# Side chains at a nanobody interface with RibT

The target is the riboflavin biosynthesis protein RibT from Sinobaca, or possibly one domain of it. The binder is a 120-residue nanobody (VHH), numbered sequentially along its chain and not by an antibody scheme.

Target sequence: MFMKFKPAQRKIAMGLLSYTPEEKSIKLLLETVQKYETESSWELFLWKEKEDIVGVIGIVNETENTVRLQHLCINPSYRGEGLGRKMVEVMQQRLQKNMVPSDAVKSFLESCQQEETQST

Starting nanobody: QVQLQESGGGLVQPGGSLRLSCAASGLISIFSTMSWYRQAPGKERELVATTRNTDGSTQYADSVKGRFTISRDNAKNTVSLQMNSLKPEDTAVYYCNLKQTLLGKKSEYWGQGTQVTVSS

Here is the predicted structure of the unmutated complex.
Amino acid sequence: MFMKFKPAQRKIAMGLLSYTPEEKSIKLLLETVQKYETESSWELFLWKEKEDIVGVIGIVNETENTVRLQHLCINPSYRGEGLGRKMVEVMQQRLQKNMVPSDAVKSFLESCQQEETQST
Amino acid sequence: QVQLQESGGGLVQPGGSLRLSCAASGLISIFSTMSWYRQAPGKERELVATTRNTDGSTQYADSVKGRFTISRDNAKNTVSLQMNSLKPEDTAVYYCNLKQTLLGKKSEYWGQGTQVTVSS
């Protein structure tokens, strides 16, 4: 389930965000986390399974009704279980806003939608 | 929950153009597919064009390829159908369709339809 990111969780959040190809260096990763810590339109949420933080969603508020999905990262050990789709759907339902993908998340979202069309 | 509103239909001469628009109200899953269907008098409803929200991929009926273009504005939750080189056989009621799964619930929505008439 989601919990809002707090600075005390910086190391865990950085570990999960490092799975993002756009985070090519430790310097860029720190800059990204600093945005989530300091910019009010940037919000980061952690997904907890029992006692483990296994995923992260980052959003950017663009309008009253629209957010951009900036980051969607999951611990590799939890991939392939539909968790990415669930995280996005739960977040969108929680926010009650339209969600626009960033380029960085499009391929992951395609794999999530492909899995949905195969299940009945 | 979700409502779809078509606009842009009308009477046009052969060879002319029209642009249909469909505005969606309500919460639209990022994992949705939006489509245009059409139904001529005495015929079955047929798929014209479809687009996936996650990657913007498109598919078209063979009868409209090269003449029709589907596009989507995710920030506004609108889908459009640009119809060029119109023929009398394109005369039909055009329907906007949305298919989505949100938190395991599959839903399908239809608009009221908009008439397109291609006649001399």
């Amino acid at each position: 389930m989601f919990m809002k990111f707090k600075p005390a969780q910086r190391k865990i959040a950085m570990g999960l965000l490092s799975y993002t190809p756009e985070e090519k260096s430790i310097k860029l990763l720190l800059e990204t986390v600093q945005k989530y810590e300091t910019e009010s339109s940037w919000e980061l949420f952690l997904w907890k399974e029992k006692e483990d933080i296994v995923g992260v969603i980052g959003i950017v508020n663009e309008t009253e009704n629209t957010v951009r999905l900036q980051h969607l990262c999951i611990n590799p050990s939890y991939r392939g279980e539909g968790l990415g789709r669930k995280m996005v759907e739960v977040m969108q339902q929680r926010l009650q806003k339209n969600m626009v993908p960033s380029d960085a998340v499009k391929s992951f979202l395609e794999s999530c939608q492909q899995e949905e069309t195969q299940s009945t | 929950q979700v409502q779809l509103q078509e606009s842009g239909g009308g009477l046009v001469q052969p060879g002319g153009s029209l642009r249909l628009s469909c505005a969606a109200s309500g919460l639209i899953s990022i994992f949705s597919t939006m489509s245009w269907y059409r139904q001529a008098p005495g015929k079955e409803r047929e798929l014209v064009a479809t687009t996936r929200n996650t990657d913007g991929s498109t598919q078209y009926a063979d009868s409209v390829k090269g003449r029709f273009t589907i596009s989507r504005d995710n920030a506004k939750n609108t889908v459009s159908l640009q119809m060029n080189s119109l023929k009398p056989e394109d005369t039909a009621v055009y329907y906007c369709n949305l298919k989505q799964t949100l938190l395991g619930k599959k839903s399908e929505y239809w608009g009221q339809g908009t008439q397109v008439t291609v006649s001399s």

The site spans two helical stretches of the target, one running through R85, E89 and Q93, the other through K106, L109, E110, Q113 and E116. Between them in sequence lie loop residues Q96 and K97 and a strand from N98 to P101.

Every structure and binding outcome here is a computational prediction, not a measurement. Each candidate carries one mutation in the nanobody and is compared with the parent, the best design up to that point.

## L102K

L102, in CDR3, rests against target E89. With lysine here, the predicted outcome is essentially unchanged, and the starting design remains the parent. K102 only grazes target R85 and E89, forming no salt bridge despite the nearby acid. Binder L103 also loses side-chain contact with target E89 and V90, and binder N77 its hydrogen bond to target N98.

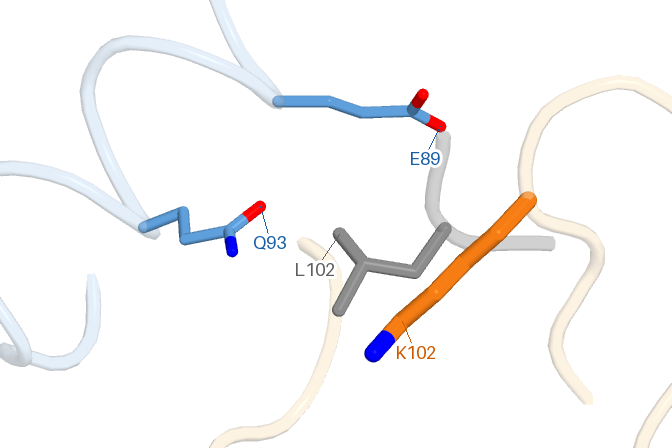
L102K beside target E89 and Q93, with the old side chain in gray, the new one in orange and target residues in blue. Here and below, any dashes link polar atoms that lie close in one sampled model; the text follows the consensus of the predictions, so the two can differ.

## L102F

The same leucine, lying against target E89, becomes phenylalanine. This candidate is more likely to bind, by the model, and becomes the parent. F102 has the same partner, so no new contact explains the gain. A broad, flat ring may simply cover the methylene groups of the glutamate better than leucine does.

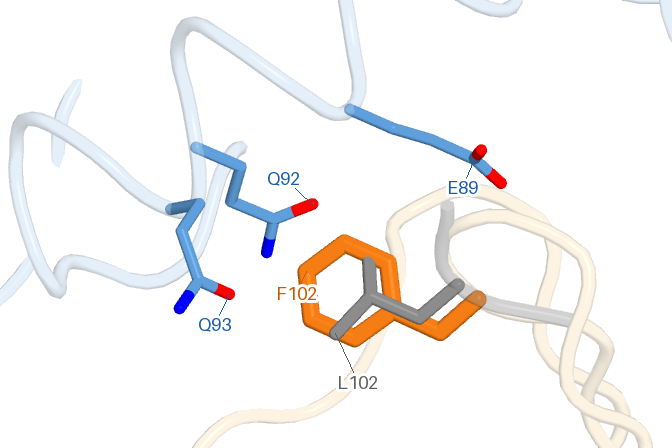
L102F with target E89, Q92 and Q93.

## D55S

D55, in CDR2, touches target E110, placing like charges close together. Serine makes no real difference to the prediction and is not kept. S55 maintains the contact and hydrogen-bonds to E110. Trading repulsion for a hydrogen bond looks attractive, but the acid pair may cost little if water screens it.

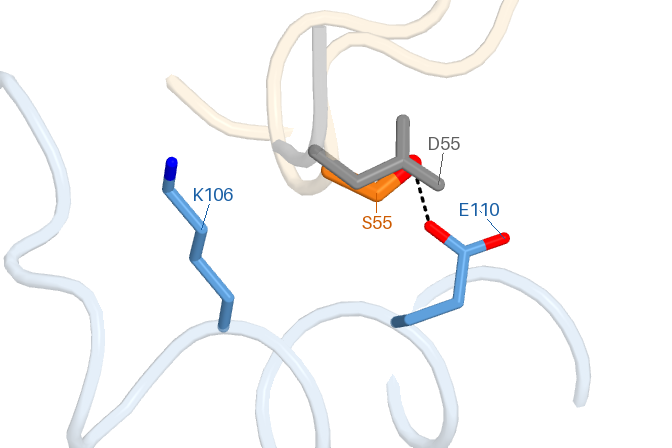
D55S with target K106 and E110.

## L103V

L103, in CDR3, makes a backbone hydrogen bond to target E89 and lies against both E89 and Q93. Valine is expected to hurt, and leucine stays. The backbone bond survives while the side-chain contacts disappear, probably because the shorter, beta-branched residue cannot reach across the helix surface.

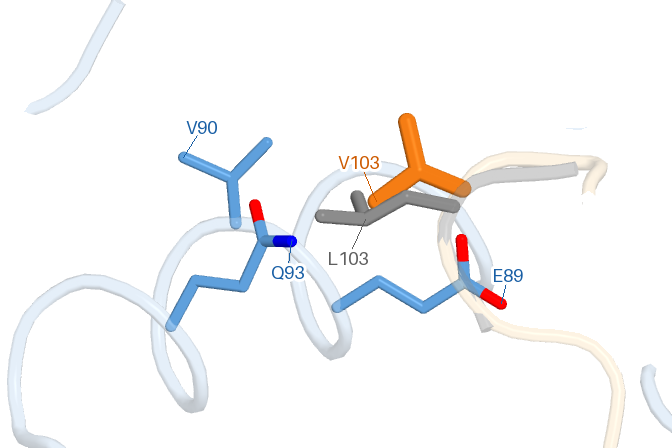
L103V with target E89, V90 and Q93.

## S29P

S29, in CDR1, only brushes target E89 and Q92. The proline candidate comes out level with the parent, which stands. P29 keeps a faint contact with Q92. Elsewhere, binder T101 loses its backbone bond to target R85, while binder D55 and L103 slip off target E110 and Q93, respectively. The loop seems to tolerate a more rigid backbone without profiting from it.

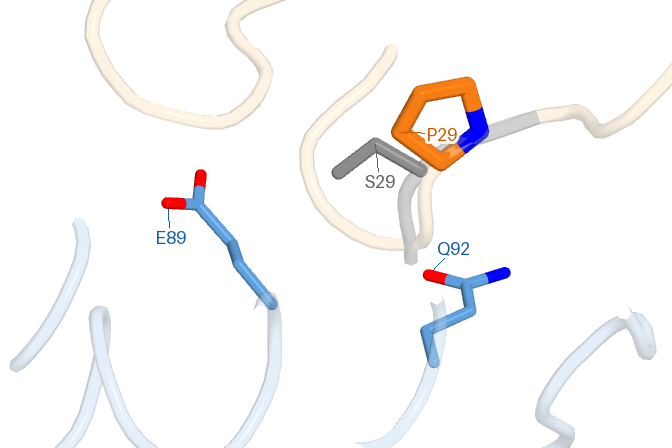
S29P with target E89 and Q92.

## G26L

G26, in CDR1, makes glancing contact with target N98. Leucine is expected neither to help nor to hurt, and is set aside. L26 finds no steady partner, so its added bulk apparently goes unused. Target N98 trades a backbone hydrogen bond with binder I28 for one with binder N74, and binder L27 leaves target Q92.

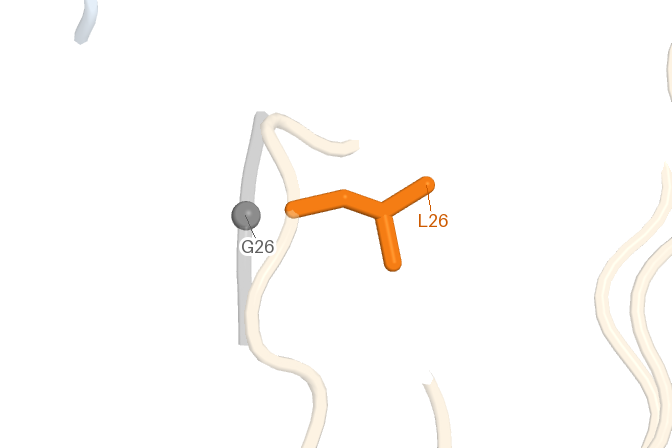
G26L, with no target residue near enough to be drawn.

## F102N

The parent's F102 ring lies against target E89. Asparagine comes out behind in the prediction, so phenylalanine is retained. N102 merely skims target E89 and Q93. An amide could in principle hydrogen-bond to either, but none forms, and the small polar side chain likely leaves bare the surface that the ring covers.

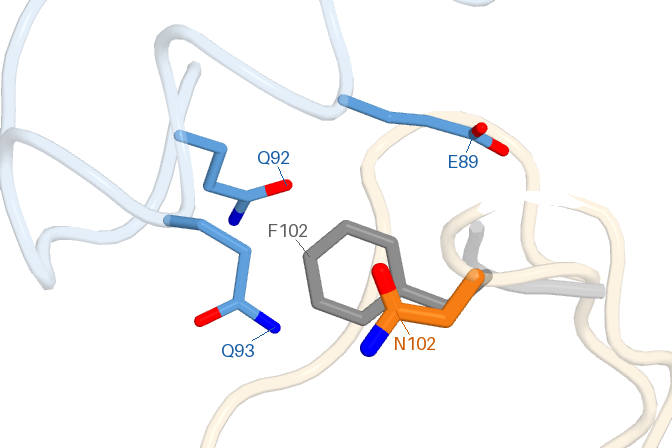
F102N with target E89, Q92 and Q93.

## R52N

R52, in CDR2, forms a salt bridge with target E110. Changing it to asparagine leaves the model's assessment about where it is, and the parent is unchanged. N52 gives up the bridge and hydrogen-bonds to target Q113. The new bond may compensate, or the bridge may contribute little in the first place.

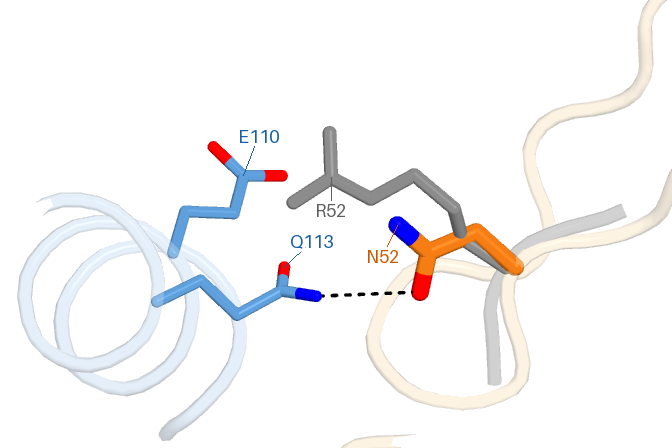
R52N with target E110 and Q113.

## L27R

L27, in CDR1, sits against target Q92, Q96 and K97, where the helix runs into a loop. With arginine, the nanobody is far less likely to bind, by the model, and the mutation is dropped. R27 holds on to Q96 alone, and binder T101 loses its backbone bond to target R85. A positive charge near target K97, together with the lost nonpolar packing, is a plausible cause.

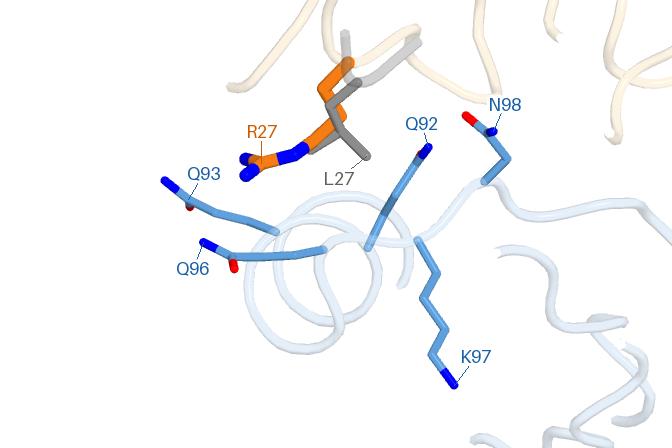
L27R with target Q92, Q93, Q96, K97 and N98.

## I30Y

I30, in CDR1, nestles among target L69, M99, P101 and L109, with a backbone hydrogen bond to target Q92. Tyrosine yields about the same prediction and is not carried forward.

The pose shifts, however. Y30 lies against target V100, P101 and K106 and hydrogen-bonds to K106. Binder F31 trades target R85 and V88 for E110, and binder I28 loses its bond to target Q92. Binder T101 and L103 pick up target Q113 and V88, respectively. The ring may be too large for the isoleucine's niche, with the new arrangement roughly making up the loss.

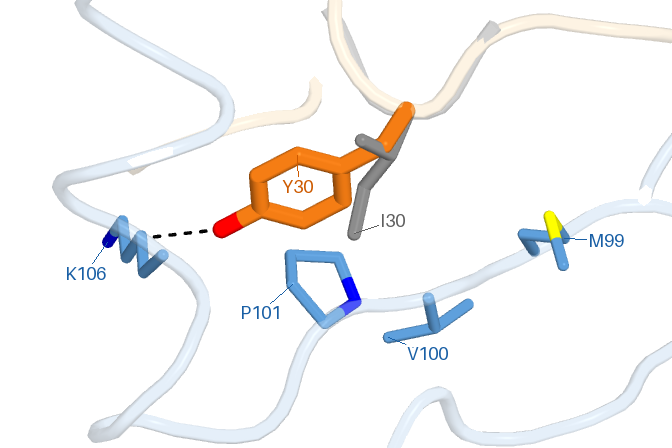
I30Y with target M99, V100, P101 and K106, the old binder laid onto the new pose.

## I28V

I28, in CDR1, hydrogen-bonds through its backbone to target Q92 and N98. The model sees little to choose between valine and isoleucine, so the parent stands. V28 keeps the bond to Q92 but not the one to N98. Since this position works through its main chain, trimming a carbon from the side chain probably matters little.

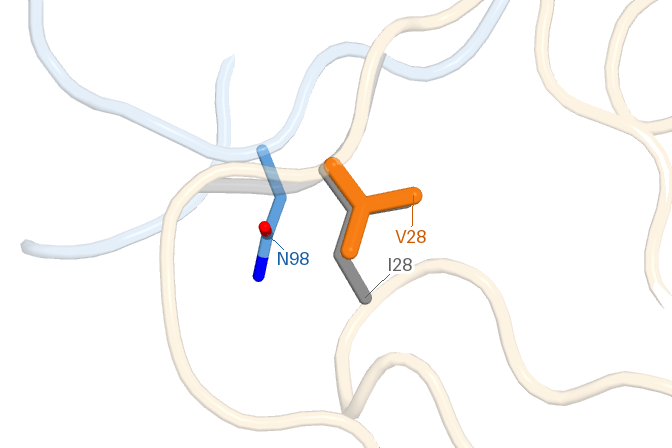
I28V with target N98.

## R52Q

R52, the salt-bridge partner of target E110, now becomes glutamine. The candidate lands neither ahead nor behind in the prediction, and arginine remains. Like asparagine, Q52 hydrogen-bonds to target Q113, while binder L27 loses touch with target Q92. Both amides match arginine, suggesting that this position does not need a charge.

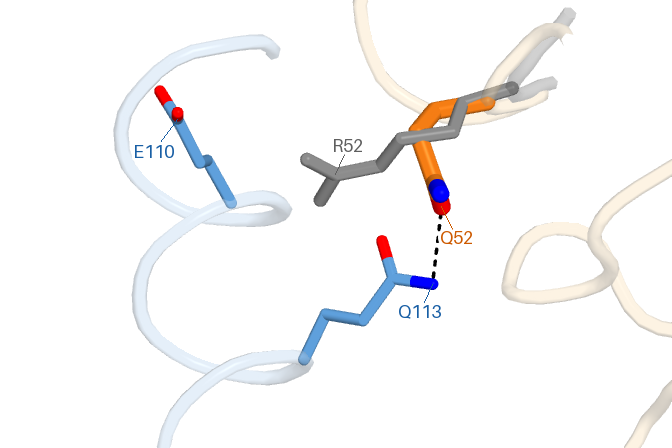
R52Q with target E110 and Q113.

## F31Y

F31, in CDR1, sits between the helices against target R85, V88, E89, L109, C112 and Q113, and its backbone bonds to Q113. Adding a hydroxyl to the ring is expected to hurt, and phenylalanine is kept. Y31 preserves all these contacts, and the only loss is that of binder D55 against target E110, so the contacts do not clearly explain the result. The hydroxyl may be crowded, or buried without a hydrogen-bond partner.

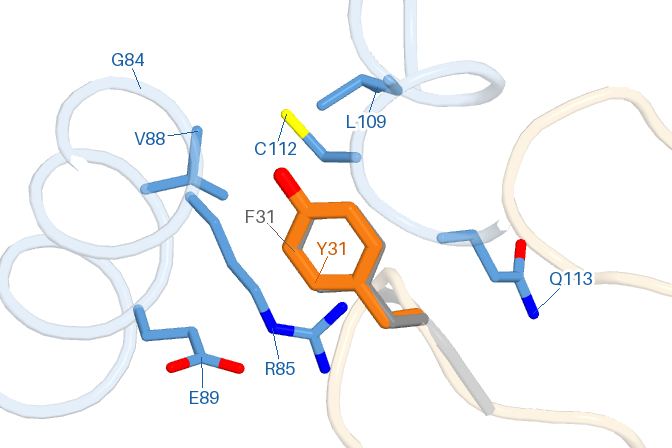
F31Y among target R85, V88, E89, L109, C112 and Q113.

## G104A

G104, in CDR3, lies just within reach of target E89. Alanine has no appreciable effect on the prediction and is not adopted. A104 is equally marginal against E89, so the added methyl group seems to find neither an obstacle nor a useful surface.

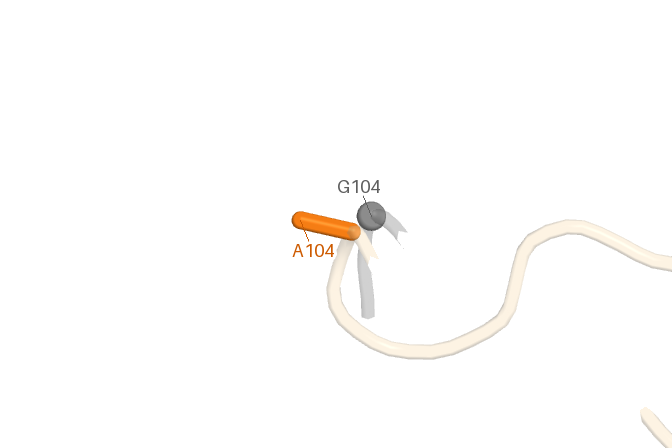
G104A, for which no target residue lies close enough to show.

## F102V

F102, resting on target E89, is replaced by valine. By the model, this candidate is less likely to bind, and the ring stays. V102 only grazes target E89 and Q93. Binder I28 loses its bond to target N98 and binder L103 its contact with Q93, though binder R52 gains contact with target Q113. Alongside the other variants here, this suggests that nonpolar character is not enough without breadth and reach.

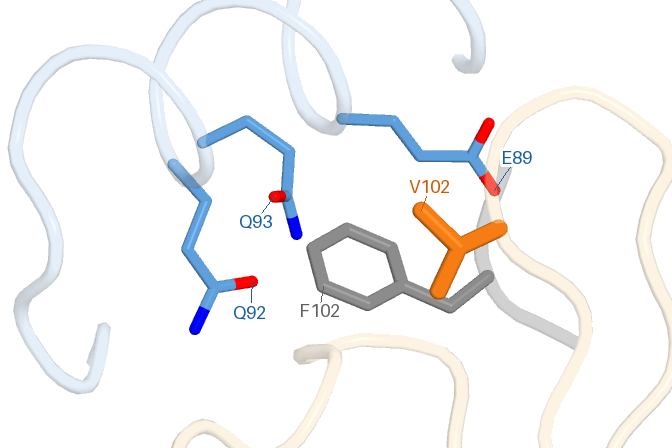
F102V with target E89, Q92 and Q93.

## L103K

L103 covers target E89 and Q93 and bonds to E89 through its backbone. The prediction puts lysine behind the parent, which keeps its leucine. K103 retains only the backbone bond and makes no salt bridge with E89. Valine loses the same packing, so the position probably needs a side chain that is both nonpolar and long enough.

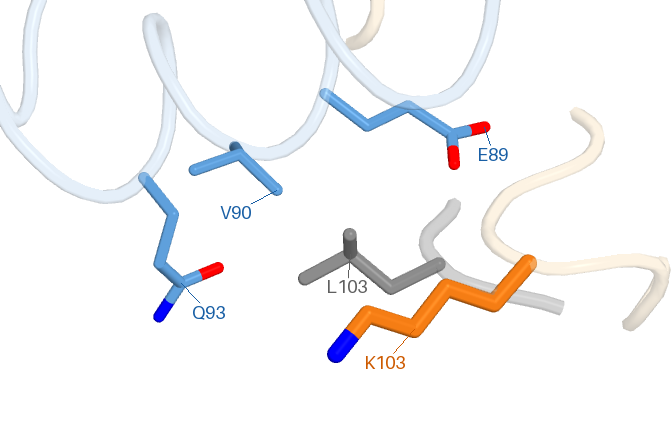
L103K with target E89, V90 and Q93.

## T54Y

T54, in CDR2, touches target L109 and hydrogen-bonds to target Q113. Tyrosine comes out ahead in the prediction, and the parent now carries L102F/T54Y. Y54 spreads over target L109, E110 and Q113, with its hydrogen bond going to E110. Binder D55 no longer lies against E110, and binder L27 leaves target Q92. The gain likely comes from a ring that covers more of the helix while still offering a polar group.

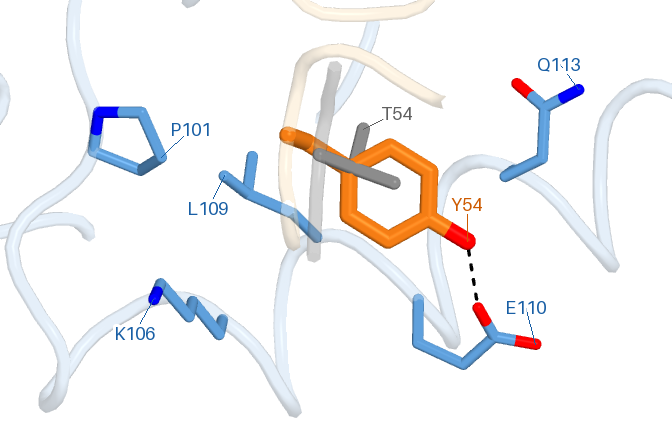
T54Y with target P101, K106, L109, E110 and Q113.

## L27W

In the current parent, L27 contacts target Q96 and K97. Tryptophan is expected to help and is carried forward. W27 extends across target Q92, Q93, Q96, K97 and N98 and hydrogen-bonds to Q96. Framework residue R72 of the binder gains a hydrogen bond to target N98. Binder F102 moves from target Q92 to Q93, while binder L103 loses target V90 and Q93.

The indole seems well suited to this polar patch, offering a wide face and a hydrogen-bond donor without arginine's positive charge.

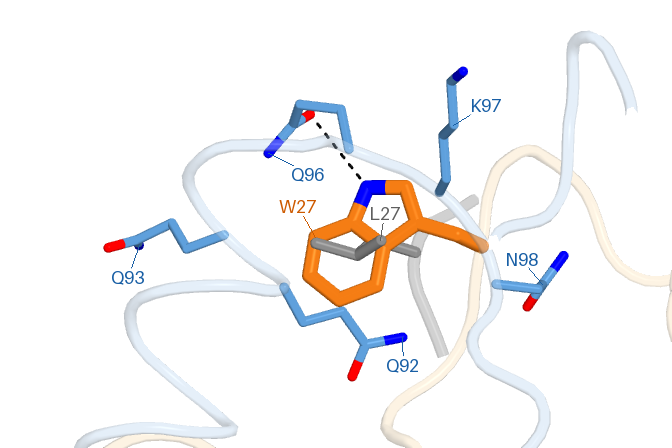
L27W with target Q92, Q93, Q96, K97 and N98.

## The L27W/T54Y/L102F design

The best design overall carries L27W/T54Y/L102F. By the model it is far more likely to bind than the starting nanobody, and its interface is predicted with confidence.

Final nanobody: QVQLQESGGGLVQPGGSLRLSCAASGWISIFSTMSWYRQAPGKERELVATTRNYDGSTQYADSVKGRFTISRDNAKNTVSLQMNSLKPEDTAVYYCNLKQTFLGKKSEYWGQGTQVTVSS

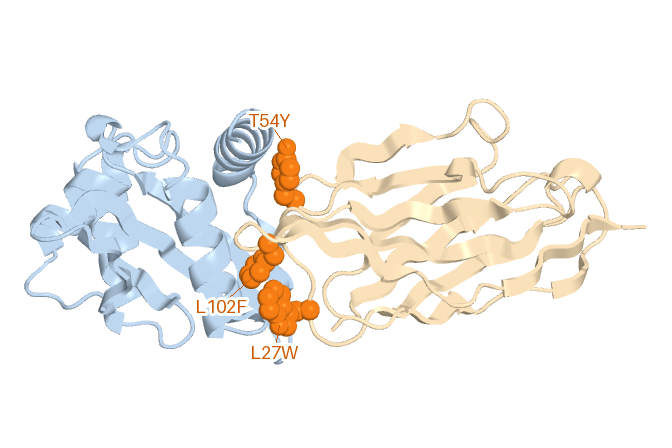
The whole final complex, with the target in pale blue, the binder in pale orange and the side chains that differ from the start as orange spheres.

## What the predictions favor on this target

The predictions favor aromatic side chains laid over the target's long polar residues. In the binder, that means tryptophan at 27 over target Q92 to N98, tyrosine at 54 over target L109, E110 and Q113, and phenylalanine at 102 over target E89 and Q93. Binder F31 occupies the space between the helices and fares better without a hydroxyl. Binder position 103 prefers leucine, and I30 sits on the nonpolar patch of target M99, P101 and L109, where tyrosine moves the pose for no gain. Backbone hydrogen bonds from binder I28, I30, T101 and L103 to target Q92, N98, R85 and E89 complete the modelled core.

The binder changes to avoid are arginine at 27 above all, then tyrosine at 31, small residues at 102, and valine or lysine at 103. Matching charges brings no predicted benefit in these candidates: lysines near target E89 form no salt bridge, and removing either the salt bridge or the like-charge pair at target E110 changes little. Binder positions 26, 28, 29, 52, 55 and 104 tolerate the substitutions tried but gain nothing from them.